# Shaping a minibinder against a VapC toxin

The binder covers a mostly helical patch, with an adjoining loop, on a VapC family toxin from a Pseudomonadota type II toxin-antitoxin system. The surface mixes phenylalanines and leucines with polar and charged side chains.

Target sequence: MAKLRYLLDLPVLAELTRPAGNRRVFTLFQQQQSACAIGAPASYALLRGVAGMRDGERREQLQAFTAELLLTGPPVLPFDHDAAIWLARADVDQARTRRNWTVLDAQLAAIAASRELVLVTRGAASFAGLADLRVEDWFRP

Starting binder, 63 residues: MTPEELVEKYKELAEKSKGELKENVEFKLKFLEEEVKKGSAKENWSYYQYKLFLGEFEEEFNQ

Computed backbone of the complex, before any changes:
Amino acid sequence: MAKLRYLLDLPVLAELTRPAGNRRVFTLFQQQQSACAIGAPASYALLRGVAGMRDGERREQLQAFTAELLLTGPPVLPFDHDAAIWLARADVDQARTRRNWTVLDAQLAAIAASRELVLVTRGAASFAGLADLRVEDWFRP
Amino acid sequence: MTPEELVEKYKELAEKSKGELKENVEFKLKFLEEEVKKGSAKENWSYYQYKLFLGEFEEEFNQ
Repeated sequence: MAKLRYLLDLPVLAELTRPAGNRRVFTLFQQQQSACAIGAPASYALLRGVAGMRDGERREQLQAFTAELLLTGPPVLPFDHDAAIWLARADVDQARTRRNWTVLDAQLAAIAASRELVLVTRGAASFAGLADLRVEDWFRP
Repeated sequence: MTPEELVEKYKELAEKSKGELKENVEFKLKFLEEEVKKGSAKENWSYYQYKLFLGEFEEEFNQ
């Protein structure tokens, strides 16, 4: 069994629901899925987005798909005390205070950094320069 | 549905599809076949992706 290596951000999760989505994202997920985790803030955002969709077959299919996350999906990791300690320290450091982070971004960075996971997202530059955080953008080579 | 039945549905769709739809179906089928061959397909999160995608591909085919 592979150890956890990756924490998937919302853009990646959303892309994985698209049948004609980015093929590099799909291929890397197929290769690495046993080593992937989801942050609870990203899981919430995905589920909230699906719940807000217009009624229809697509919404029903996505609701069924996201419900299966609890049965077979990657582990869902909380914003826990270790993550909160990291984030409190990052808030004091000038590198974080110069960033335009949402609460979601801050919490996912904290979960990834505190657990030594690679944060997988779109547009990795917004997370660059944090000493304890590795970031990969699977949308780009 | 069983993983083997899912593979067969993808194969049928690939045979009757054309153009970009066929290319997308065949791309997913290649990965699905490997997972089923390994015998671990239902254990993976991706299995539910293939089920989701089949519905979307079938809708596109029948448009």

The binder's second helix lies against target R23 and F26, while its third reaches P19, F65 and E68. All complexes here are modelled, so every outcome is a prediction rather than a measurement.

Each round is compared with the reference, the best design so far. Mutated positions always belong to the binder, and the residues they touch to the target.

## Round 1

Q: Binder F27 rests on target R23 and F26, and Y48 on F65, E68 and T72. What follows from F to D at position 27 and Y to T at position 48?

A: The design ranks worse. D27 forms a salt bridge with R23 and T48 a hydrogen bond with E68, apparently a poor exchange for packing against F26 and T72.

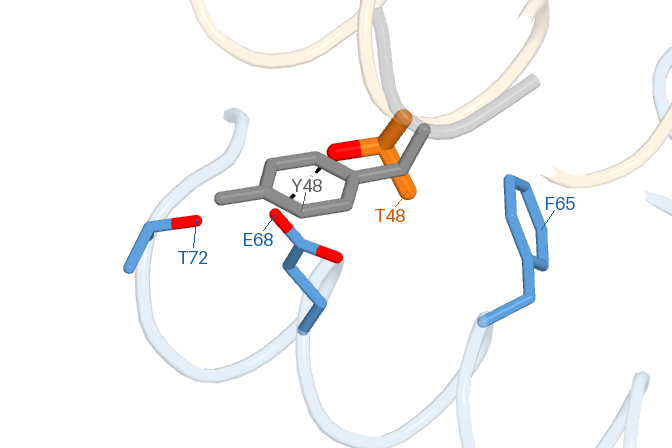
Y to T at position 48 (old side chain gray, new orange), with target F65, E68 and T72 (blue). In every panel, a dashed line is a polar contact in that particular model; the discussion ignores those that don't recur across predictions.

## Round 2

Q: Binder F31 covers target F26, T27 and Q30, sharing F26 with binder F27. What about F to E at position 27 and F to L at position 31?

A: Predicted binding is sharply reduced. The binder cannot be placed reliably, so lost aromatic packing is only a possible cause.

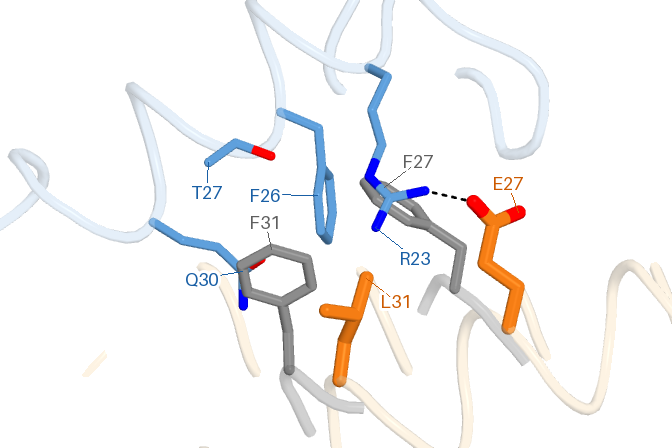
F to E at position 27 and F to L at position 31, with target R23, F26, T27 and Q30.

## Round 3

Q: Loop residue K42 has no lasting contact, while E56 touches target P19 and pairs with R58. How do K to I at position 42 and E to D at position 56 fare?

A: They come out far ahead in the prediction and enter the reference. D56 keeps the same partners and I42 gains none, leaving the improvement unexplained.

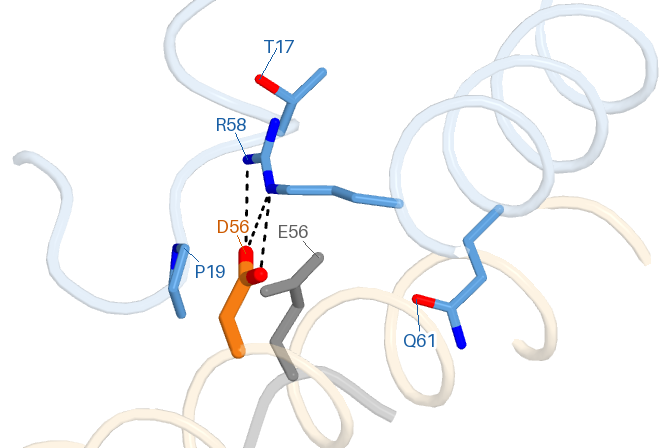
E to D at position 56, with target P19 and R58.

## Round 4

Q: Binder F53 covers target L16 through P19 and F26, and D56 pairs with R58. What of F to R at position 53 and D to Y at position 56?

A: The pair is expected to hurt. R53 hydrogen-bonds to the target backbone and Y56 touches P19 and Q61, perhaps too little to repay burying a charge.

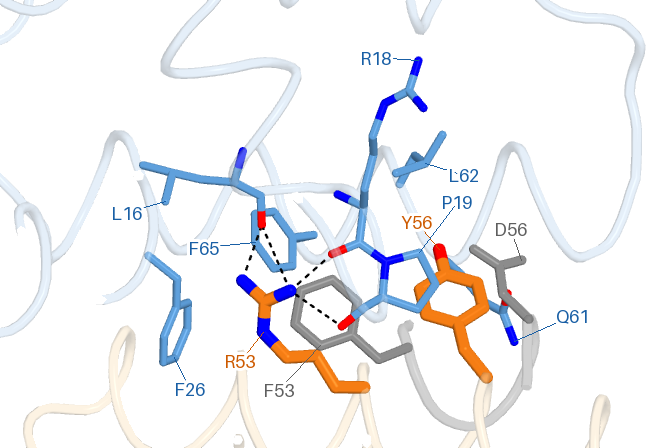
F to R at position 53 and D to Y at position 56, with target L16, R18, P19 and Q61.

## Round 5

Q: Binder N44 touches target E68, and F53 still spans L16 through P19 and F26. What happens with N to K at position 44 and F to L at position 53?

A: Predicted binding is improved, and both are kept. K44 adds a salt bridge to E68, while L53 retains T17, R18 and P19. Either charge pairing or an easier fit could be responsible.

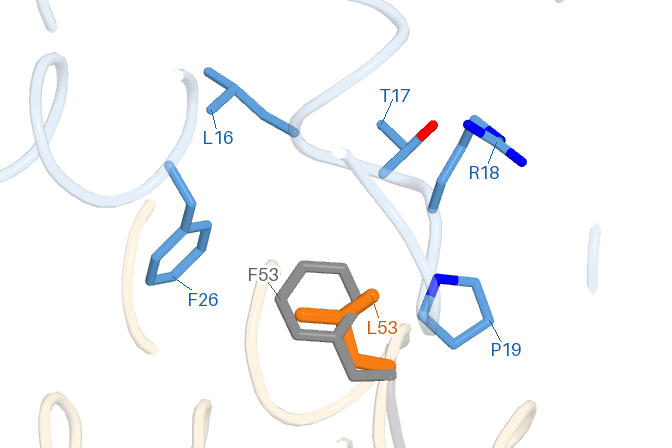
F to L at position 53, with target T17, R18, P19 and F26.

## Round 6

Q: Binder E43 grazes target T72, and Y50 leans on F26. How do E to P at position 43 and Y to F at position 50 compare?

A: They rank about level, so the reference stands. P43 has no stable partner and F50 still meets F26, suggesting the hydroxyl is dispensable.

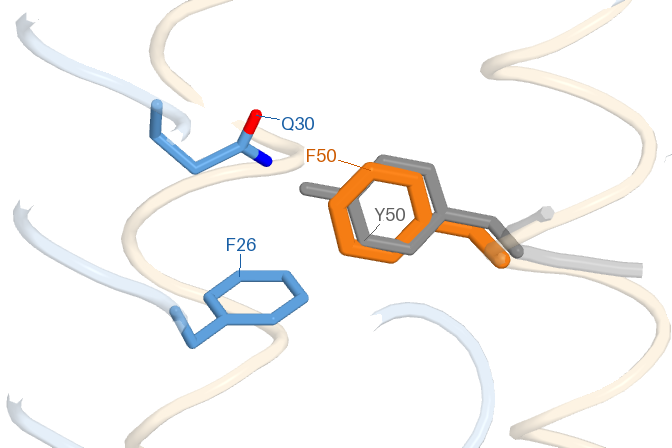
Y to F at position 50, with target F26 and Q30.

## Round 7

Q: Binder N24 touches target A20 and hydrogen-bonds to R23, while G55 lacks a regular partner. What of N to D at position 24 and G to S at position 55?

A: Predicted binding is essentially unchanged, and neither is kept. D24 pairs with R23 and S55 hydrogen-bonds to Q61, but competing water may cancel the benefit.

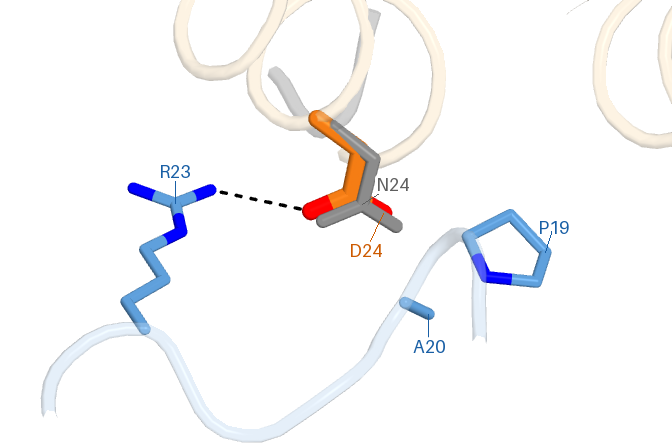
N to D at position 24, with target A20 and R23.

## Round 8

Q: Neither L32 nor E34 of the binder consistently touches the target. What comes of L to F at position 32 and E to K at position 34?

A: The mutations are predicted to be harmless, probably because the new residues also miss the target. The reference stays.

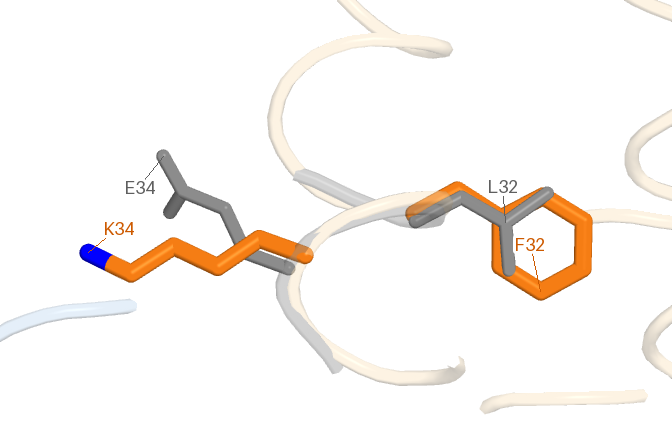
L to F at position 32 and E to K at position 34, with no target residue near enough to draw.

## Round 9

Q: Binder W45 contacts target F29, Q33, E68, L69 and G73, and L52 meets T17, R58, Q61 and L62. What about W to F at position 45 and L to R at position 52?

A: The design ranks far worse. F45 keeps most partners, while R52 touches F65 and bonds to T17's backbone. A smaller ring, or a charge amid nonpolar packing, may be costly.

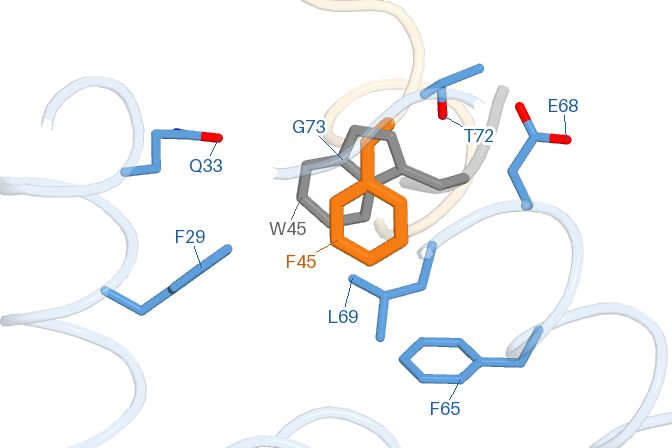
W to F at position 45, with target F29, F65 and L69.

## Round 10

Q: Binder K44 pairs with target E68, and F57 rests on P19. What follows from K to I at position 44 and F to I at position 57?

A: This falls far behind in the prediction. Isoleucine cannot form the salt bridge, but without a dependable model of the complex the cause is uncertain.

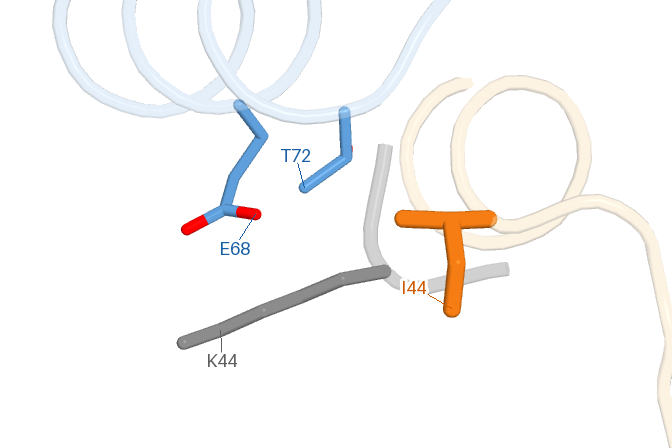
K to I at position 44, with target E68 and T72.

## Round 11

Q: Binder E23 brushes target R23, and F27 lies on R23 and F26. How do E to Y at position 23 and F to E at position 27 fare?

A: They are expected to hurt badly. Both make polar bonds to R23, but position 27 loses F26 and binder N24 loses its hydrogen bond. Charge pairing again seems no substitute for the ring.

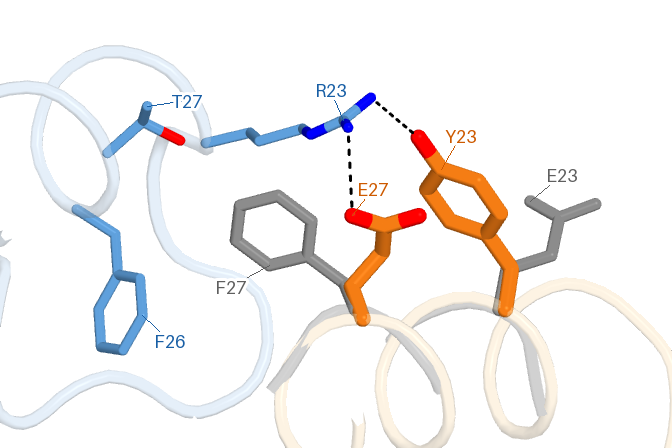
E to Y at position 23 and F to E at position 27, with target R23 and F26.

## Round 12

Q: Binder K28 and Q49 hydrogen-bond to the target backbone at P19 and L16, respectively. What of K to Y at position 28 and Q to Y at position 49?

A: Predicted binding drops steeply. Both rings reach F26, but both backbone bonds vanish, and the bulk may displace binder F31 and Y50, which lose contacts.

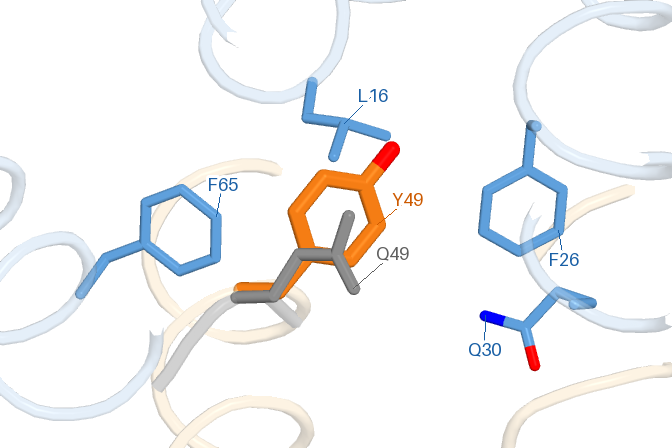
Q to Y at position 49, with target L16, F26 and F65.

## Round 13

Q: Binder Q49 touches target F65 besides bonding to L16, and G55 remains unengaged. What happens with Q to L at position 49 and G to S at position 55?

A: The design ranks better and becomes the reference. L49 sits against T17 and F65, binder L52 gains F65, and S55 only skims Q61. Nonpolar packing is a plausible reason, though neither mutation is tested alone.

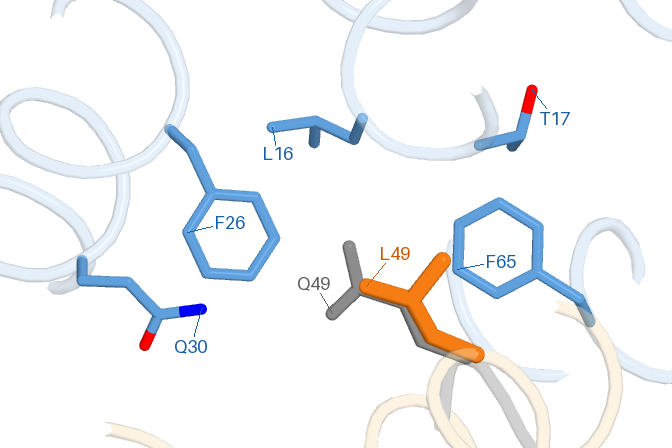
Q to L at position 49, with target L16, T17 and F65.

## Round 14

Q: Binder K28 bonds to the backbone of target P19, and F31 covers F26, T27 and Q30. What about K to H at position 28 and F to E at position 31?

A: The pair is predicted to be harmful. Both still touch F26 and E31 hydrogen-bonds to T27, which probably cannot replace the lost backbone bond and aromatic surface.

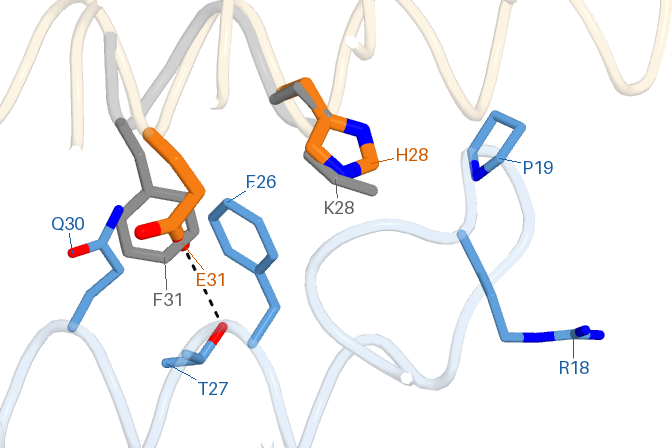
K to H at position 28 and F to E at position 31, with target P19, F26 and T27.

## Round 15

Q: Binder D56 and F57 both touch target P19, and D56 pairs with R58. What comes of D to A at position 56 and F to A at position 57?

A: Predicted binding holds about steady, and the reference stays. Of the two, only A56 touches P19. The lost contacts may be minor, or offset by a new salt bridge from binder E23 to target R23.

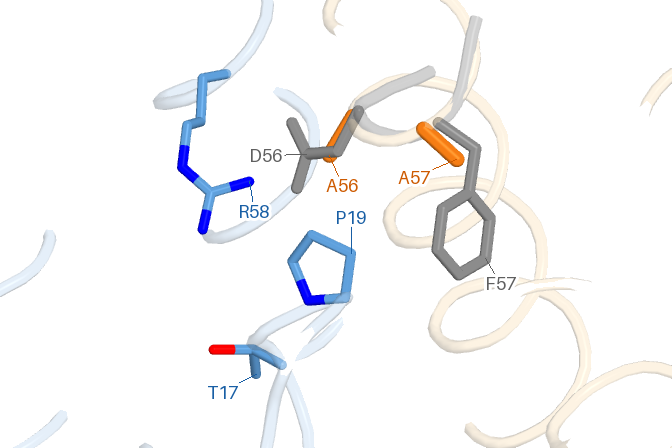
D to A at position 56 and F to A at position 57, with target P19 and R58.

## Round 16

Q: Binder F27 meets target R23 and F26, and L52 meets T17, Q61 and F65. How do F to W at position 27 and L to Y at position 52 compare?

A: They rank much worse. W27 keeps only R23, and Y52 trades F65 for L62, suggesting that the larger side chains fit poorly.

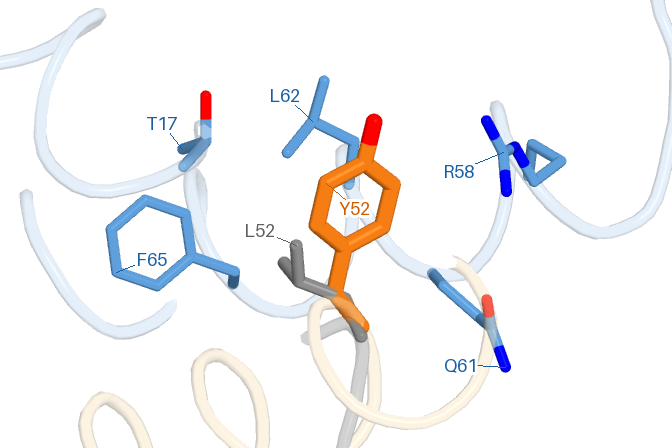
L to Y at position 52, with target T17, Q61, L62 and F65.

## Round 17

Q: Binder Y48 lies on target A64, F65 and E68, and L49 on T17 and F65. What of Y to E at position 48 and L to A at position 49?

A: Predicted binding is reduced. Each retains only F65, so thinner packing is a likely cause, and target E68 may repel the new glutamate.

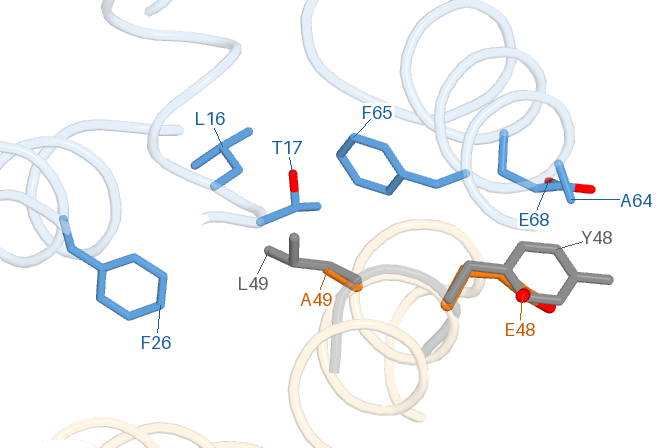
Y to E at position 48 and L to A at position 49, with target T17, A64, F65 and E68.

## Round 18

Q: Binder L52 contacts target T17, Q61 and F65, and F57 contacts P19. What follows from L to F at position 52 and F to H at position 57?

A: The design comes out far behind in the prediction. F52 adds R58 and L62 while H57 keeps P19, so the contacts offer no clear explanation.

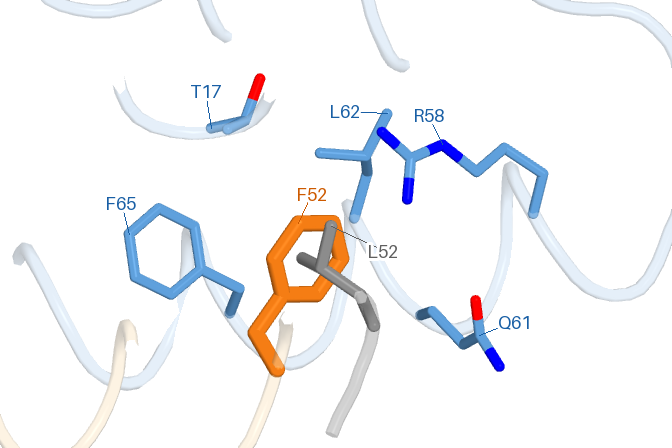
L to F at position 52, with target T17, R58, L62 and F65.

## Round 19

Q: Binder K44 pairs with target E68, and L49 touches T17 and F65. What about K to N at position 44 and L to F at position 49?

A: They are predicted to be very harmful. N44 touches E68 without a salt bridge, and F49 exchanges T17 for L16 and F26. Lost charge, excess bulk or both may be responsible.

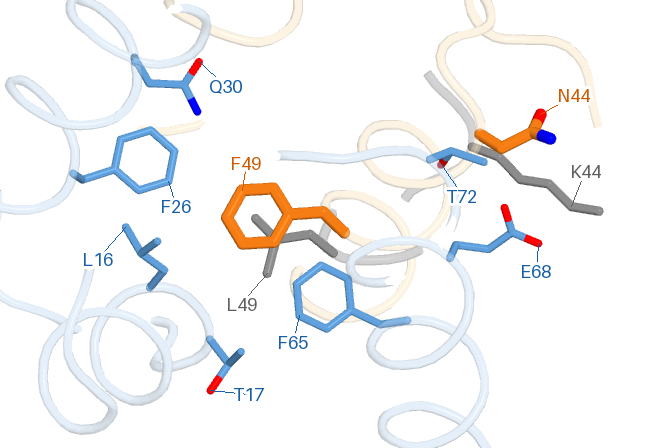
K to N at position 44 and L to F at position 49, with target L16, F26, F65 and E68.

## What the target wants

The best design comes from round 13 and ranks far better than the start, with a confidently predicted interface. It carries the new residues I42, K44, L49, L53, S55 and D56.

Final binder: MTPEELVEKYKELAEKSKGELKENVEFKLKFLEEEVKKGSAIEKWSYYLYKLLLSDFEEEFNQ

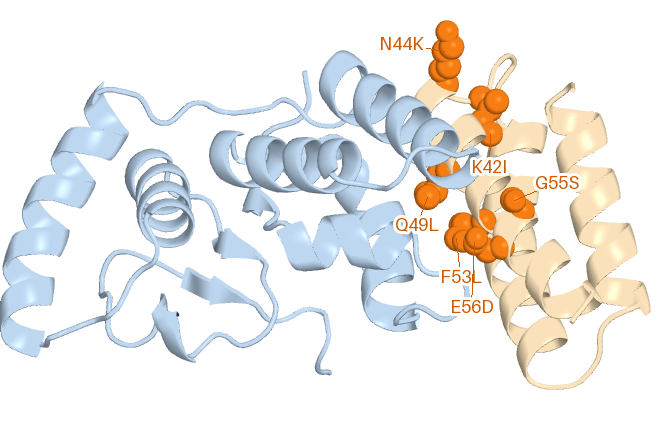
The final complex, with the target pale blue, the binder pale orange and side chains that differ from the start as orange spheres.

Because the mutations come in pairs, preferences at single positions are inferences. On the binder's second helix, the predictions favor phenylalanines at 27 and 31 against target F26, and lysine at 28 reaching the backbone of P19. On the third, they favor tryptophan at 45 near target F29 and L69, tyrosine at 48 on F65, lysine at 44 opposite E68, and leucines at 49, 52 and 53 around T17. Positions 56 and 57 tolerate alanine.

The predictions argue against aromatic rings at 49 or 52, arginine at 52 or 53, and acids replacing the rings at 27, 31 or 48. Above all, they favor nonpolar side chains of fitting size over polar bonds gained at the expense of packing.